# A minibinder at the N-terminal strand of RusA

The target was the bacterial endodeoxyribonuclease RusA: MITLILPYPISANRYWAHRIVRPKGGKPMALTYITPEAKSYKQQVAWHCKAAGILEPIAGRVHIDIKLYPKRPLDWAKRAAKNPEGWDDDVMCLDLDNVNKVLLDSLKDVAIQDDKWVRKITAERMEPDGEARLVVTIRQLKLPAAQNQLFEEVA

The starting design was a 63-residue minibinder: QEKLVFGFELPNGVFFFFRVKGNKITLRFFRPDIKSMNKKERKEFLKQAKKQYKIILKELKKR

Folding the sequences together gives this model.
Amino acid sequence: MITLILPYPISANRYWAHRIVRPKGGKPMALTYITPEAKSYKQQVAWHCKAAGILEPIAGRVHIDIKLYPKRPLDWAKRAAKNPEGWDDDVMCLDLDNVNKVLLDSLKDVAIQDDKWVRKITAERMEPDGEARLVVTIRQLKLPAAQNQLFEEVA
Amino acid sequence: QEKLVFGFELPNGVFFFFRVKGNKITLRFFRPDIKSMNKKERKEFLKQAKKQYKIILKELKKR
């Protein structure tokens, strides 16, 4: 089990860009590509994986646990005093589905083989506690049949 | 074993990281060597490293 504390992600709108290309003699078509900001984010994710000892994609099934921390606003204590249970509902934060797309793309061919191997994804927007960040835990999952072999019966 | 990693790239291109494994917290670098930093760069590194260390302690308390 490996946990990476990553920089707060960029939005999908900043991660991917589109341009119209016109093949010779053909109709215009949209080309999707990653931006310089996305390349920088992918590189930082790759450095974190290398630092954790992930030198090649984890084989097989994985669980990706995602905790998104927005930046804590300077007036947080005043907000929390007025509404302790809901004060952070208004804090600016990226959508979880947006973050999931960016993170999985950044992990592909680095920490995971392909999106199809992600058997469980857990994502949560967290109450801010200071700095904006993305905390990701990667767990390799085992097949259920192997578990039966680990629990020997007493005959 | 569980590992926790938190790294940062400084403006001068140095990437440093803390790694937690068991009871050990270590600080390591990929490039360039910290010894090549001037006084301003070392001050920025120490400022950022202190900030990251506080975040690691906060994360460990949740476990």

The site centred on the target's N-terminal strand, where Met1, Thr3 and Ile5 paired through backbone hydrogen bonds with the binder's first strand. On one side, a target helix presented Trp47, His48, Lys50, Ala51 and Ala52 to the binder's sheet and a loop. On the other, the binder's helix lay across target Ile5 and reached a more polar patch of Tyr69, Asp129, Glu131 and Arg133.

All structures here were computed, and each effect on binding reflects a prediction model's assessment of the interface rather than a measurement.

## The binder's helix and N-terminus

The first variant, K58E, left predicted affinity essentially unchanged. In the binder's helix, Lys58 had rested against target Asp129 and hydrogen-bonded to its backbone. Glutamate made no lasting contact, and binder Ile55 also lost touch with target Ile5, which suggested that these interactions contributed little. Lysine stayed.

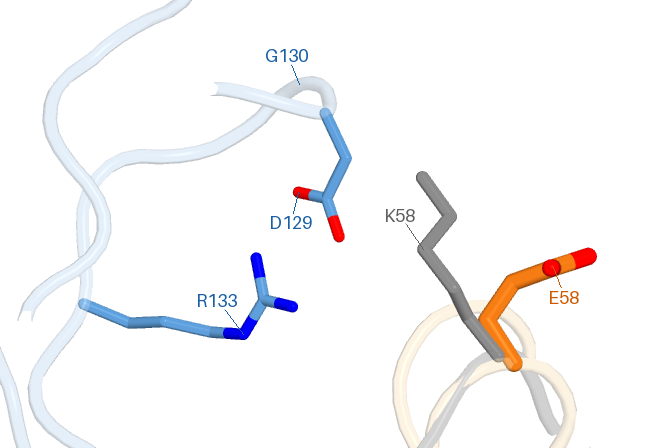
K58E beside target Asp129, Gly130 and Arg133, with the old side chain in gray, the new one in orange and target residues in blue. These views use one predicted model apiece and draw its polar contacts as dashes; the description keeps to bonds found in a majority of the models.

With E2R, predicted affinity fell. Both side chains lay against target Met1 at the start of the binder's first strand, and binder Lys62 gained packing with target Tyr69, so the contacts did not explain the drop.

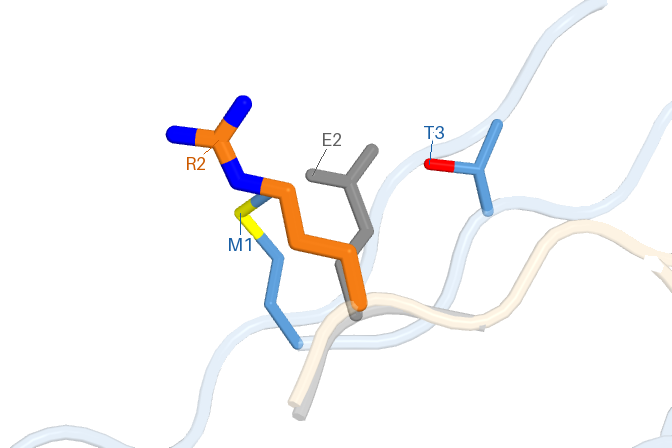
E2R with target Met1 and Thr3.

E59F scored far below the starting design. Glu59, on the binder's helix, had touched target Ile5, but the variant could not be placed reliably on the target. A rigid ring may have been too bulky there, or a poor replacement for an acid near target Arg133.

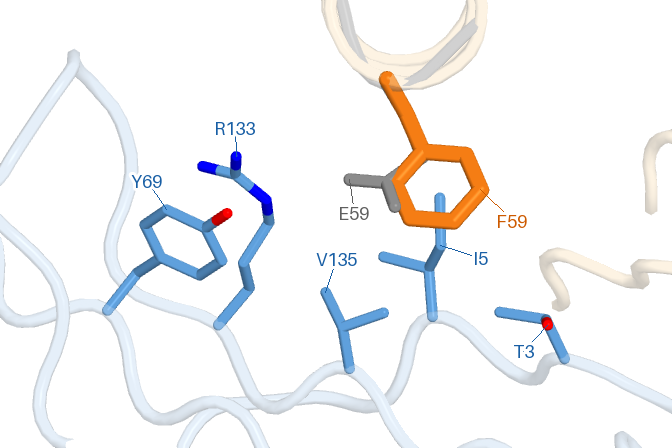
E59F laid onto the earlier design's pose, among target Thr3, Ile5, Tyr69, Arg133 and Val135.

## The face of the target helix

F30Q lowered predicted affinity. From a binder loop, Phe30 had covered target Trp47, Lys50 and Ala51, whereas glutamine reached only Lys50. A polar amide probably suited this largely nonpolar surface less well than a ring, though binder Arg63 also lost its hydrogen bond to target Thr3.

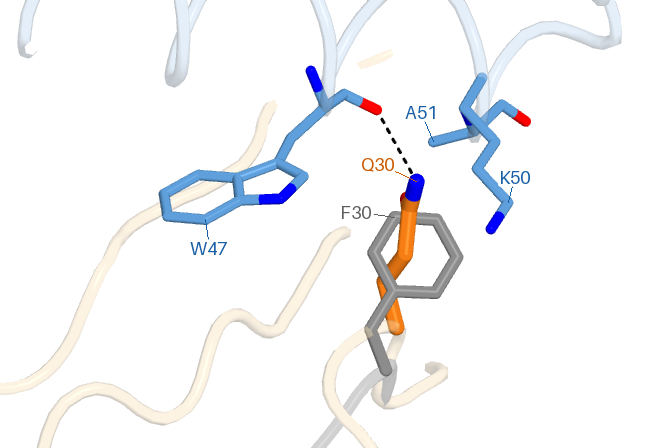
F30Q against target Trp47, Lys50 and Ala51.

Predicted affinity was far lower with R19Y. Arg19, in the binder's second strand, had hydrogen-bonded to the backbone of target Ala51, near the end of the helix, where exposed carbonyls generally favor a positive donor. Tyrosine may have lacked the charge and reach, but the variant gave no trustworthy pose in which to check.

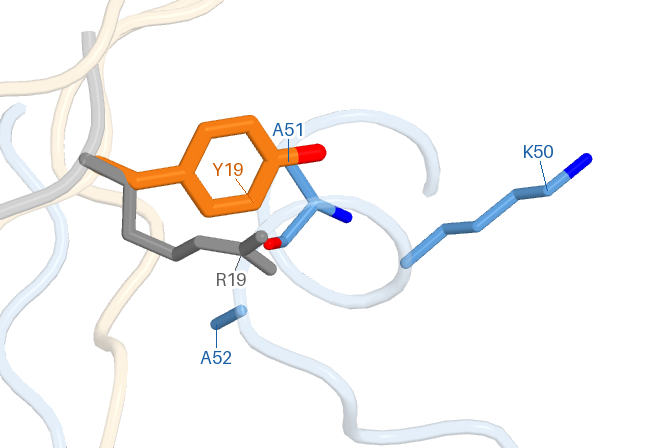
R19Y laid onto the earlier design's pose, near target Lys50, Ala51 and Ala52.

F15Y, on the same strand, was expected to reduce affinity. Tyrosine preserved the packing of Phe15 against target Trp47 and His48 and added a hydrogen bond to His48. Elsewhere, binder Lys62 settled against target Tyr69 and binder Arg63 lost its bond to target Thr3. The cause was unclear, although taking the hydroxyl out of water may have cost more than the new bond returned.

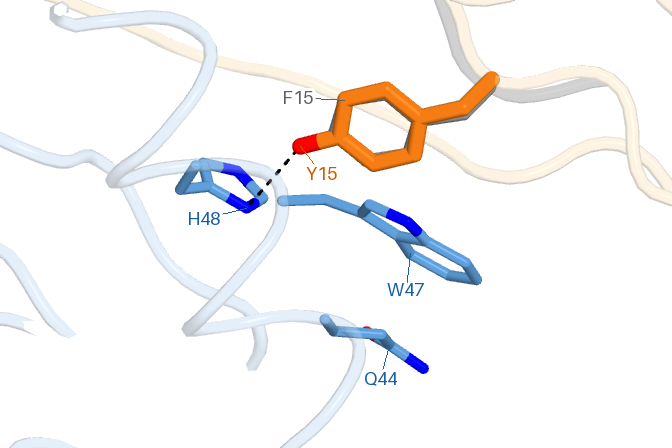
F15Y with target Gln44, Trp47 and His48.

## The paired strand and the interface edges

K3I raised predicted affinity over the starting design. Lys3, in the binder's first strand, had hydrogen-bonded to the backbone of target Ala52. Isoleucine packed against that alanine instead and kept the main-chain pairing with target Met1 and Thr3. A nonpolar, β-branched residue plausibly suited both the strand and its small hydrophobic neighbor. This variant became the best design so far and the basis for what followed.

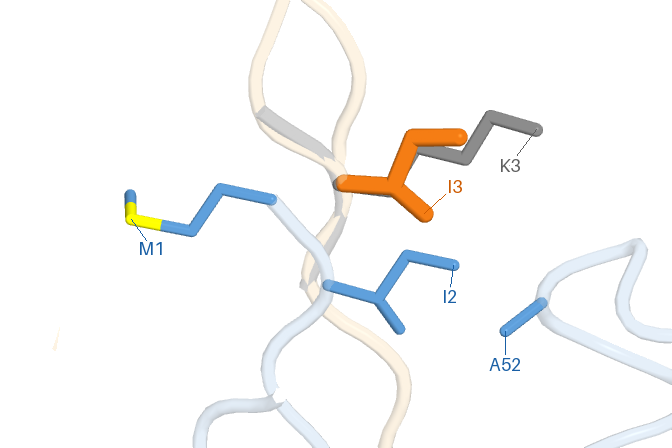
K3I beside target Met1, Ile2 and Ala52.

K62R scored about level with that design. Near the end of the binder's helix, arginine reproduced the lysine's hydrogen bond to target Tyr69 and salt bridge with Asp129, and remained close to the like charge of target Arg133. Its extra packing against Tyr69 brought no evident benefit.

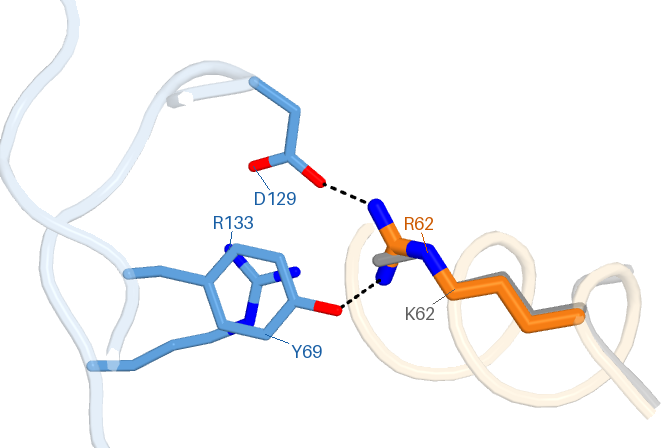
K62R among target Tyr69, Asp129 and Arg133.

Predicted affinity held steady with E9M. At the far end of the binder's first strand, Glu9 had only grazed target Gln44, while methionine reached target Trp47. That added nonpolar contact was apparently too peripheral to matter, and the substitution was not kept.

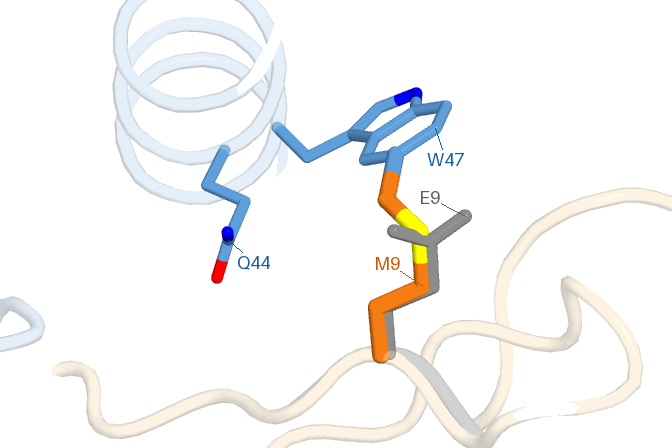
E9M with target Gln44 and Trp47.

R63Q made no appreciable difference to predicted affinity. The binder's terminal Arg63 had hydrogen-bonded to target Thr3, which glutamine merely brushed. Bonds from a flexible chain end are often worth little, and this one seemed dispensable.

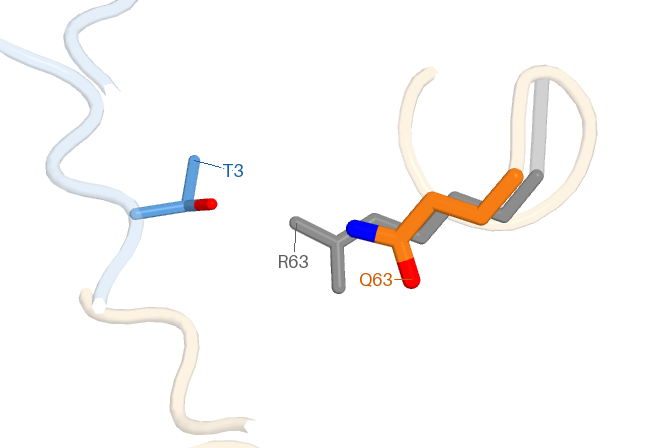
R63Q next to target Thr3.

F15Q scored below the best design so far. Glutamine on the binder's second strand still touched target Trp47 but no longer His48, and binder Phe30 came away from target Ala51. Taken with F15Y, this suggested that the position preferred a ring without a polar group.

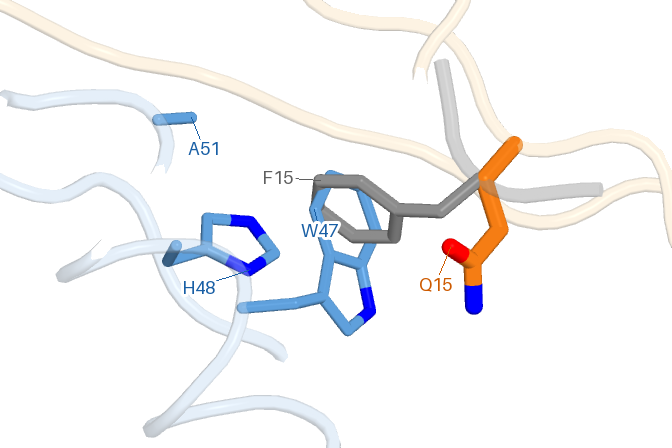
F15Q facing target Trp47, His48 and Ala51.

E2M left predicted affinity where it was. Methionine lay against target Met1 as glutamate had. Elsewhere, binder Lys58 gained packing and a salt bridge with target Asp129, and binder Arg63 gained packing with target Thr3. Since the acid could apparently be spared, the earlier E2R result probably reflected something about arginine itself.

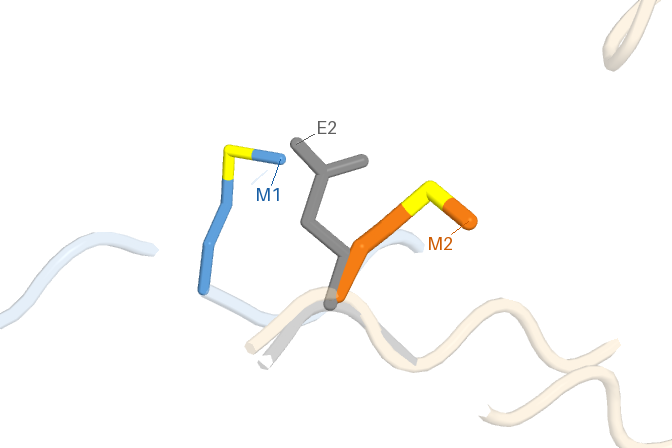
E2M alongside target Met1.

## The target's acidic loop

With K51S, predicted affinity was about the same. Lys51, on the binder's helix, had leaned on target Glu131, and the shorter serine made no consistent contact. The long side chain therefore appeared to add little.

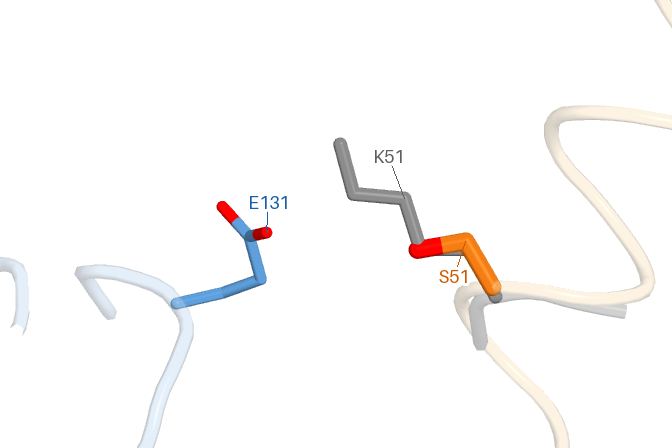
K51S near target Glu131.

K51H scored on a par with the best design so far. Histidine kept the packing against target Glu131 and added a hydrogen bond to it. Binder Lys58 and Arg63 gained packing with target Asp129 and Thr3, respectively, while binder Glu59 left target Val135 and approached the like charge of Asp129. With lysine, serine and histidine faring alike, position 51 looked tolerant, and lysine remained.

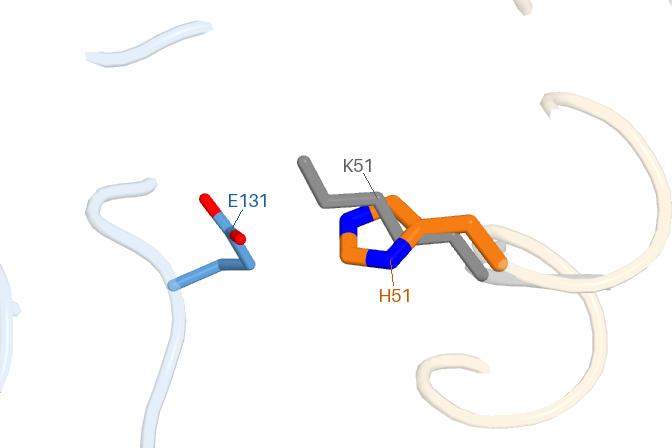
K51H near target Glu131.

## The binder's sheet and C-terminus

Predicted affinity rose with F6I. In the binder's first strand, both side chains packed against target Ile5, but the surroundings shifted. Binder Ile56 now reached Ile5 too, binder Lys58 met target Asp129, and binder Glu59 drew near that same acid. Binder Val5, Ile55 and Glu59 lost contact with target His48, Arg133 and Val135, respectively. The smaller side chain may have let the binder's helix settle better around Ile5. F6I was carried forward with K3I in the best design so far.

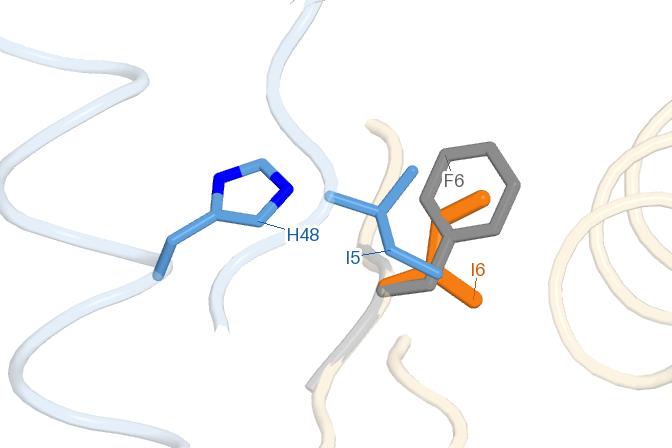
F6I with target Ile5 and His48.

On this new background, R63Q had no clear effect on predicted affinity. Glutamine gave up the arginine's hydrogen bond and packing with target Thr3 for a glancing contact. Binder Glu59 lost both a salt bridge with target Arg133 and its unfavorable closeness to target Asp129, changes that may have offset each other. Arginine was retained.

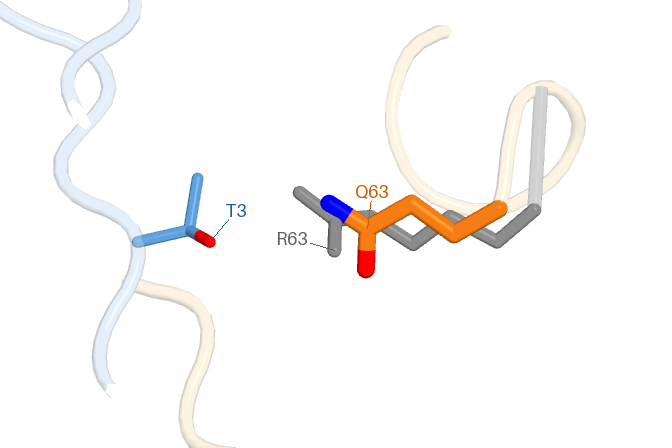
R63Q beside target Thr3.

F17L was expected to reduce affinity sharply. Leucine, on the binder's second strand, still touched target Ala51 as Phe17 had. Binder Glu2 gained a hydrogen bond to target Thr3, binder Val5 regained target His48, and binder Arg63 lost its packing with Thr3. These shifts did not account for so large a fall. The broad ring may have covered the alanine more completely or supported the binder's own fold.

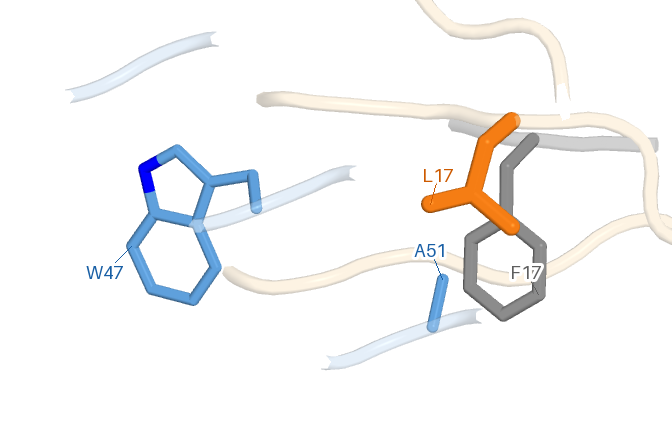
F17L against target Trp47 and Ala51.

## The interface as a whole

The best design overall carried K3I and F6I, and scored far above the start with a confidently predicted interface: QEILVIGFELPNGVFFFFRVKGNKITLRFFRPDIKSMNKKERKEFLKQAKKQYKIILKELKKR

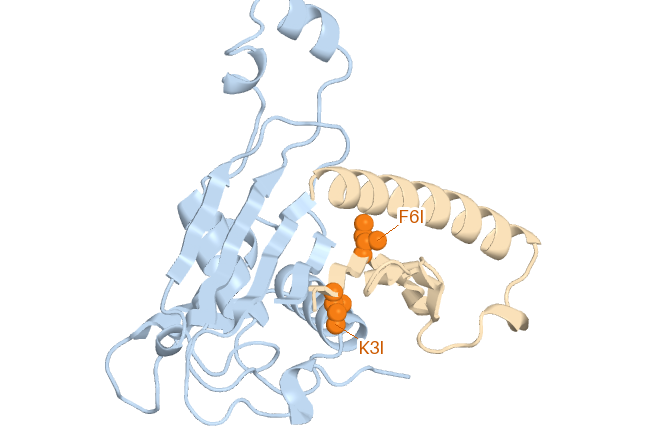
The final complex, with the target in pale blue, the binder in pale orange and the side chains changed by K3I and F6I as orange spheres.

For this target, the predictions favored a binder strand that paired with target Met1, Thr3 and Ile5 and carried aliphatic side chains at positions 3 to 6. Isoleucine was preferred over lysine at binder position 3, against target Ala52, and over phenylalanine at position 6, against target Ile5.

Over the target helix, they favored phenylalanine at binder positions 15, 17 and 30, with binder Arg19 bonding to the backbone of target Ala51. On the binder's helix, glutamate was far preferable to phenylalanine at 59, and either lysine or arginine at 62 served target Tyr69 and Asp129. Binder positions 9, 51, 58 and 63 tolerated the substitutions tried, and extra contacts at these edges brought no predicted gain.

The binder changes to avoid, by these predictions, were polar groups at 15 or 30, leucine at 17, tyrosine at 19, phenylalanine at 59 and arginine at 2.